# Mutational analysis of a minibinder against a bacterial helix-turn-helix protein

The target was a bacterial helix-turn-helix domain protein.

Target sequence: MNRIKEVLKQQGRTQTWLAEQVGKSYVVVTNYCNNNAQPSIPVLRQIAKILDVDVRELLVPTKP

Starting binder sequence: MFDFEEQYKKAKKLAAKIFKKYHAKYELEISEEEISDYIDLFAAAALAVRSGEDADEVIKEATKALARGDDNEDLLELFRAFMEEVKKEQ

Backbone model:
Amino acid sequence: MNRIKEVLKQQGRTQTWLAEQVGKSYVVVTNYCNNNAQPSIPVLRQIAKILDVDVRELLVPTKP
Amino acid sequence: MFDFEEQYKKAKKLAAKIFKKYHAKYELEISEEEISDYIDLFAAAALAVRSGEDADEVIKEATKALARGDDNEDLLELFRAFMEEVKKEQ
Repeated sequence: MNRIKEVLKQQGRTQTWLAEQVGKSYVVVTNYCNNNAQPSIPVLRQIAKILDVDVRELLVPTKP
Repeated sequence: MFDFEEQYKKAKKLAAKIFKKYHAKYELEISEEEISDYIDLFAAAALAVRSGEDADEVIKEATKALARGDDNEDLLELFRAFMEEVKKEQ
């Protein structure tokens, strides 16, 4: 599970904008945002850089 | 001027219209949150094809989300109907 959609909403950014920034299909990024698929670690780090957040903010914590 | 954000908005409106029409016909048991996610996916597929992505690959990627668990033939049929409407608006 990732938090990409939540972070986009907090920043007022769209999923289509993110797809353009990361250079990936609109469908692929939508599937990331809907948690139907997960980006690879390098792609997730690229997304974090684009969104100007720590990559940990895009992940659901595994420890309480 | 071609605005991808405006085209995405138009595709979302079309997807919502199609969902409303076919939801009553198929008595789909999906939450409003799931409906919203599917609308985003339908719109993304339309935008991807209109922007020049390979239609077969777009459809393949989109259907991964639609065919989870048991086969969901109603959602797949709905997606195919949506893509036909997108084709007609060209």

All structures and binding outcomes described here were predicted by computation rather than measured.

1. The F4P/R68K variant's predicted affinity for the target increased over that of the starting binder. In a binder loop, Lys68 kept Arg68's hydrogen bond to the backbone of target Asn36 but no longer packed against that residue. Pro4, like Phe4, only grazed the target, while binder Glu53 gained a hydrogen bond to the backbone of target Tyr26. Neither mutation could be credited alone. The variant became the parent, the design on which further mutations were made.

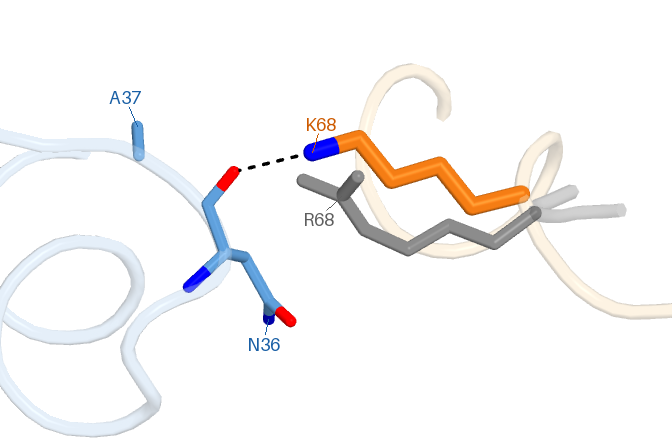
R68K near target Asn36 and Ala37, with the old side chain in gray, the new one in orange and target residues in blue. Here and below, any dashes link polar atoms that lie close in one sampled model; the text counts only contacts that most of the models share.

2. With L41M, E61Y and A62N, the complex was predicted to form far less readily, and no reliable binding mode emerged. In the parent, Leu41 of helix 2 lay against target Thr30, while in helix 3 Glu61 packed on target Val27 and Val28 and Ala62 skimmed Val27. Larger side chains may have crowded this helical surface. The parent was retained.

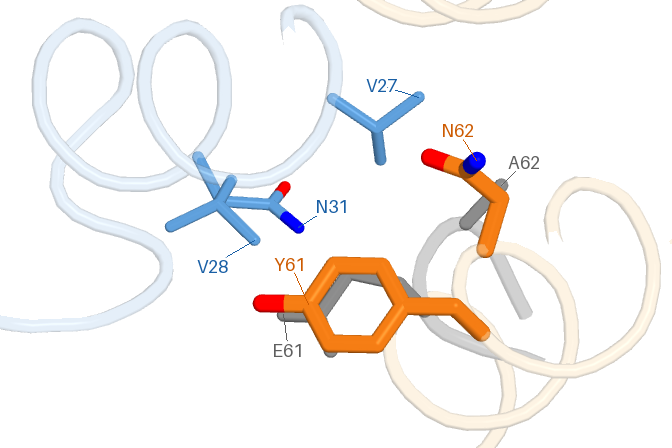
E61Y and A62N, overlaid on the parent's pose, near target Val27, Val28 and Asn31.

3. Applied to the parent, S51R and A65M strongly disfavored modelled binding and left the binder's placement uncertain. Ser51 of helix 2 had only brushed target Tyr26, whereas Ala65 of helix 3 had rested against target Asn36. Methionine may have been too long for that space, although its effect was not isolated. Both mutations were dropped.

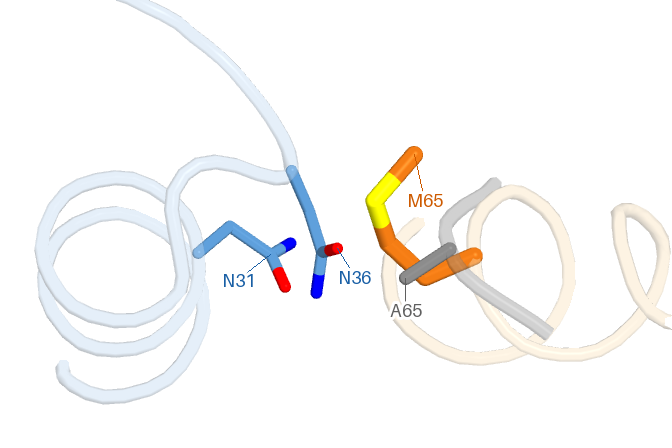
A65M near target Asn31 and Asn36.

4. For the D40H/S51G/E53K variant, expected binding was much weaker than the parent's, with no dependable model of the complex. Binder Asp40 and Ser51 had made only marginal contact, but the loop residue Glu53 had hydrogen-bonded to target Ser25 and the Tyr26 backbone. Lysine cannot accept hydrogen bonds as a carboxylate does, a plausible cause of the loss. The parent stood.

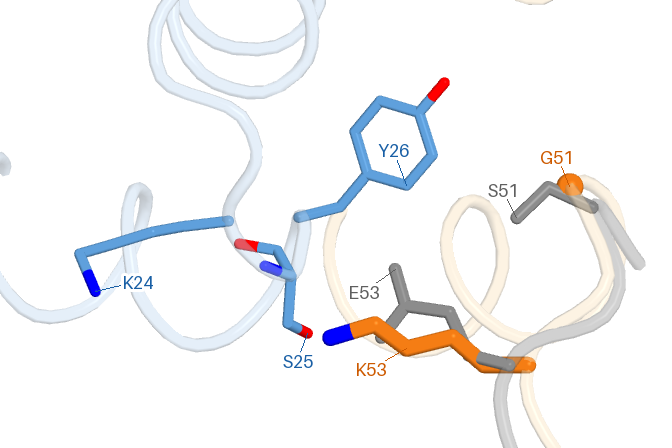
E53K and S51G, superimposed on the parent's pose, beside target Lys24, Ser25 and Tyr26.

5. In silico, the D37N/A65G/E73K variant's affinity improved over the parent's. In helix 2, Asn37 replaced Asp37's salt bridge to target Lys5 with a hydrogen bond, preserving the packing and backbone hydrogen bond with target Asn34. Gly65 made lighter contact with target Asn36 than alanine had, and position 73 had no steady contact before or after. These changes did not readily explain the gain, but they suggested that the salt bridge was dispensable. This variant became the parent.

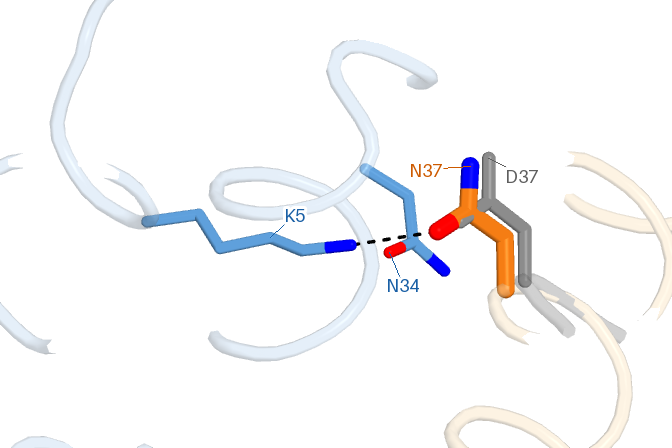
D37N with target Lys5 and Asn34.

6. The N37Y/A45H variant's computed affinity decreased sharply, and the binder could not be placed with confidence. Asn37 had engaged target Lys5 and Asn34, while Ala45, also in helix 2, had lain just within reach of target Val27. Either new ring could have obstructed the close approach of this helix. Neither mutation was kept.

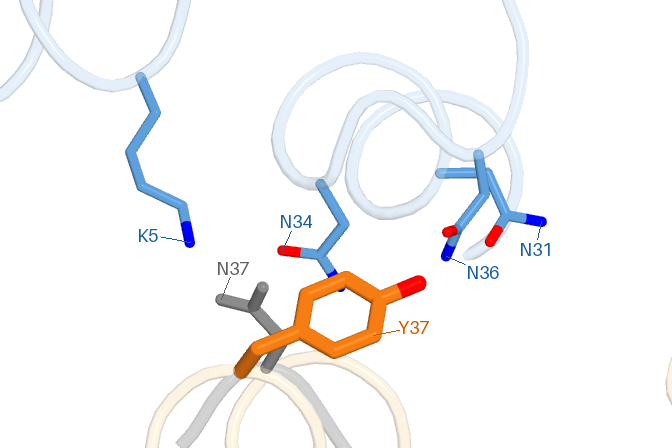
N37Y, laid onto the parent's pose, among target Lys5, Asn31, Asn34 and Asn36.

7. With P4W and N37S, the modelled complex formed much less readily. Binder Ser37 retained the backbone hydrogen bond with target Asn34 but lost both the packing there and the bond to target Lys5, probably because serine was too short. Trp4 remained peripheral, as proline had been, and binder Ala48 ceased to pack on target Tyr26. The parent was unchanged.

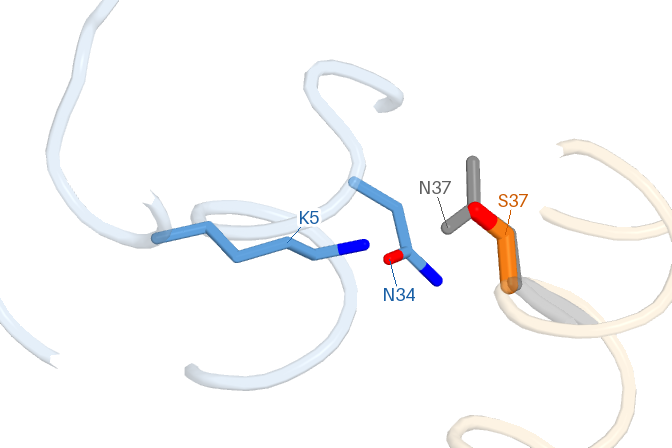
N37S beside target Lys5 and Asn34.

8. Together, E5R and A45G heavily disfavored predicted binding. In helix 1, Glu5 had packed on and hydrogen-bonded to target Thr14, which Arg5 scarcely reached. Gly45 still grazed target Val27, but glycine may have loosened helix 2, where Ala48 lost its packing on target Tyr26. A new salt bridge from binder Asp40 to target Lys5 did not compensate, and the variant was set aside.

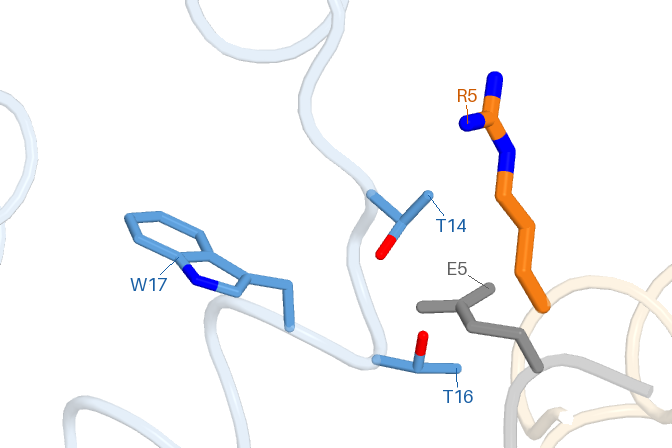
E5R near target Thr14, Thr16 and Trp17.

9. The M1S/A62V variant was expected to bind more strongly than the parent. Neither residue at the binder's N terminus made steady contact, and Val62, like alanine, met target Val27 only lightly. A modestly larger nonpolar group might have suited that neighbor, but the contacts offered no clear explanation. Both mutations were carried forward in the new parent.

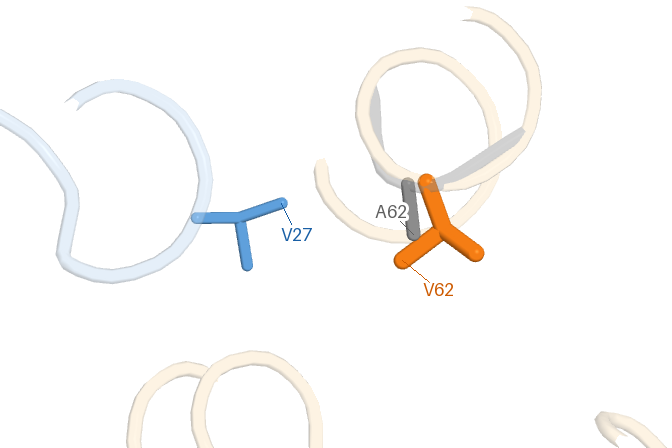
A62V next to target Val27.

10. In silico, the L47S/E53R/E61L variant's affinity fell far below the parent's, and no convincing complex was found. Leu47 of helix 2 had packed on target Thr16 and Tyr26, Glu53 had bonded to target Ser25, and Glu61 had combined packing on target Val27 and Val28 with hydrogen bonding to Asn31. Losing nonpolar bulk at position 47 or either carboxylate could have been responsible. The parent was kept.

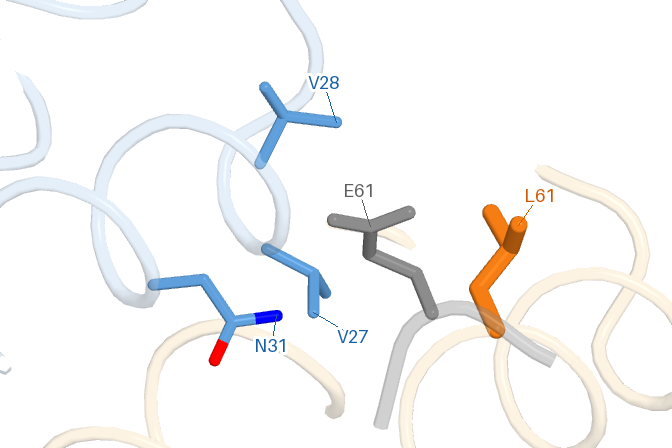
E61L, overlaid on the parent's pose, with target Val27, Val28 and Asn31.

11. The E6R/N72A variant's predicted affinity was roughly maintained. Binder positions 6, in helix 1, and 72, in helix 4, had no lasting contact with the target in either design, which probably explained why even a charge reversal was tolerated. The mutations were not adopted.

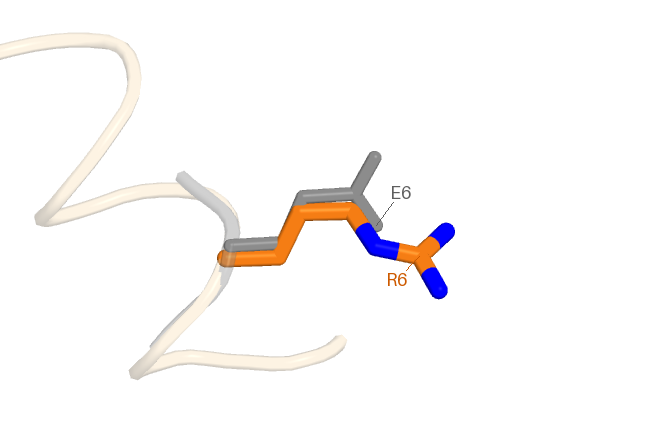
E6R, with no target residue close enough to be drawn.

12. With E53K and E61I, the complex was predicted to form far less readily and had no well-defined arrangement. Isoleucine could in principle have packed on target Val27 and Val28, but it could not reproduce Glu61's side-chain hydrogen bond to target Asn31. Lys53 likewise removed the acceptor facing target Ser25. These polar contacts appeared important, though their contributions were not separated. The parent remained in place.

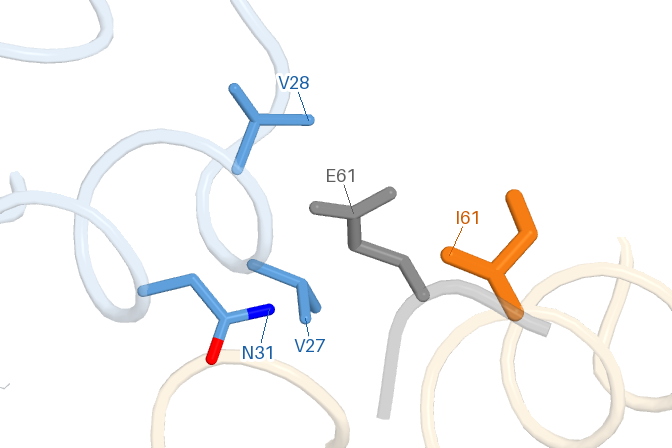
E61I, superimposed on the parent's pose, near target Val27, Val28 and Asn31.

13. Applied to the parent, Y26L, S51K and D70E were about neutral for modelled binding. The binder's own positions 26 and 70 made no steady contact. Lys51 packed on target Tyr26, which serine had only brushed, but binder Ala48 lost its packing on that residue and Ala44 its packing on target Thr30. Gains and losses may have offset each other, and a long basic side chain at position 51 seemed tolerable. The parent was retained.

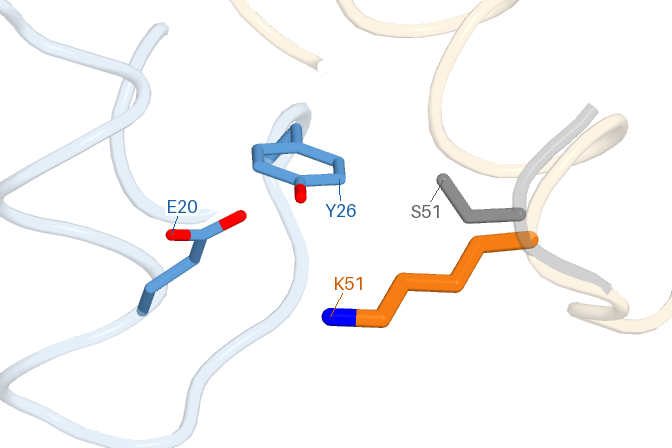
S51K near target Glu20 and Tyr26.

14. For the K12E/R50K variant, expected binding was on par with the parent's. Neither binder position engaged the target before or after mutation. Nearby, binder Glu5 exchanged its hydrogen bond to target Thr16 for packing, and binder Tyr8 lost its packing on the same threonine, suggesting some latitude at this edge of the interface. The variant was not carried forward.

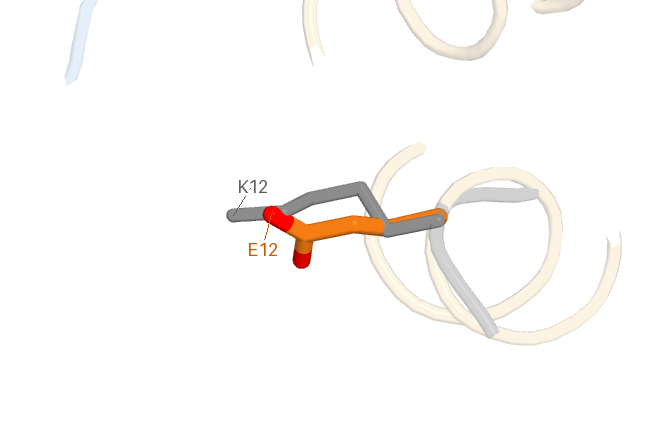
K12E, with no target residue near enough to appear.

15. In silico, the L41Q/L47V variant's affinity declined steeply relative to the parent's. Gln41 hydrogen-bonded to target Asn31 in place of leucine's packing on Thr30, and the shorter Val47 held target Tyr26 but lost Thr16. The binder gained packing from Pro4 on target Tyr26 and from Val62 on target Val27, as well as a salt bridge from Asp40 to target Lys5. These additions apparently could not replace the fit of the leucines, and the parent stood.

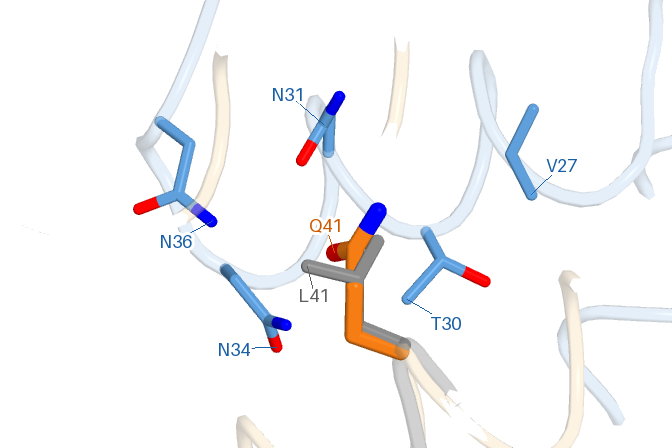
L41Q among target Val27, Thr30, Asn31, Asn34 and Asn36.

16. The A45I/A48F/E61Y variant's computed affinity decreased greatly, with no trustworthy placement on the target. Binder Ala45 had skimmed target Val27 and Ala48 had packed on target Tyr26, so bulky replacements may have held helix 2 away. Tyr61 also removed the glutamate that bonded to target Asn31, which made the cause ambiguous. All three mutations were discarded.

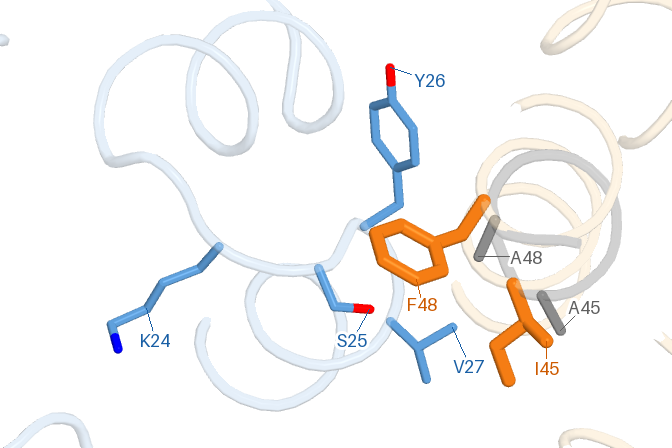
A48F and A45I, laid onto the parent's pose, beside target Lys24, Ser25, Tyr26 and Val27.

17. With E5T and L41S, the modelled complex formed much less readily. Binder Thr5, presumably too short, lost Glu5's hydrogen bonds to target Thr14 and Thr16. Ser41 gave up packing on target Thr30 for a hydrogen bond to target Asn34. Binder Asp40 again paired with target Lys5 and Val62 packed on target Val27, without offsetting the losses. The parent was kept.

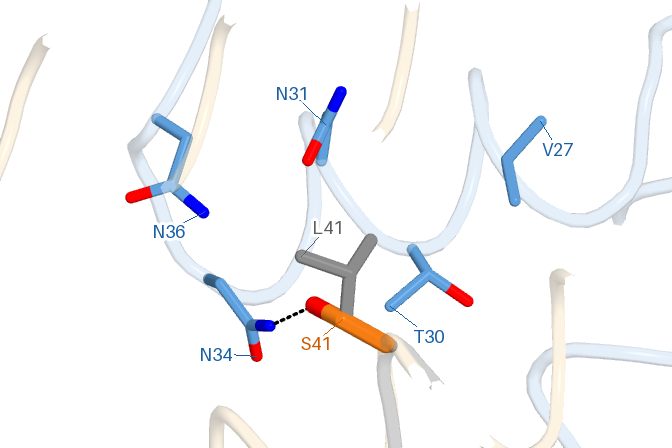
L41S among target Val27, Thr30, Asn31, Asn34 and Asn36.

The best design was variant 9, which carried M1S, F4P, D37N, A62V, A65G, R68K and E73K. It was predicted to bind far better than the starting design, and its interface was modelled with confidence.

Final binder sequence: SFDPEEQYKKAKKLAAKIFKKYHAKYELEISEEEISNYIDLFAAAALAVRSGEDADEVIKEVTKGLAKGDDNKDLLELFRAFMEEVKKEQ

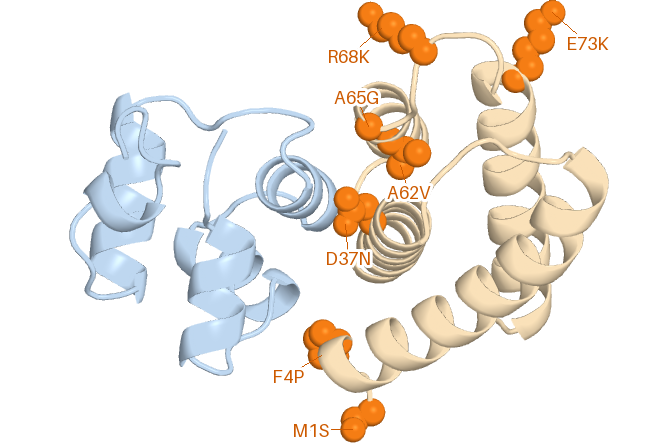
The final complex, with the target in pale blue, the binder in pale orange and side chains that differ from the start as orange spheres.

Because mutations were always made in groups, the preferences of individual positions remained inferences. At the center of the interface, the predictions favored a close-fitting nonpolar face on binder helix 2: Leu41 against target Thr30, Ala44 against Tyr26, Val27 and Thr30, Leu47 against Thr16 and Tyr26, and Ala48 against Tyr26. They also favored alanine at binder position 45 and valine at 62, both beside target Val27.

Around this face, the predictions favored hydrogen-bonding side chains of sufficient reach: binder Glu5 for target Thr14 and Thr16, Asn37 for target Lys5 and Asn34, Glu53 for target Ser25, and Glu61 for target Asn31, with its stem lying on Val27 and Val28. Binder Tyr8 added packing on target Thr16, and a small residue suited position 65, where glycine's backbone bonded to target Asn36.

The predictions argued against bulk at binder positions 37, 45, 48 and 65, replacing or shortening the interface leucines, basic residues at 5 and 53, and hydrophobic or aromatic substitutes for Glu61. New polar contacts did not rescue predicted binding when the original packing was lost.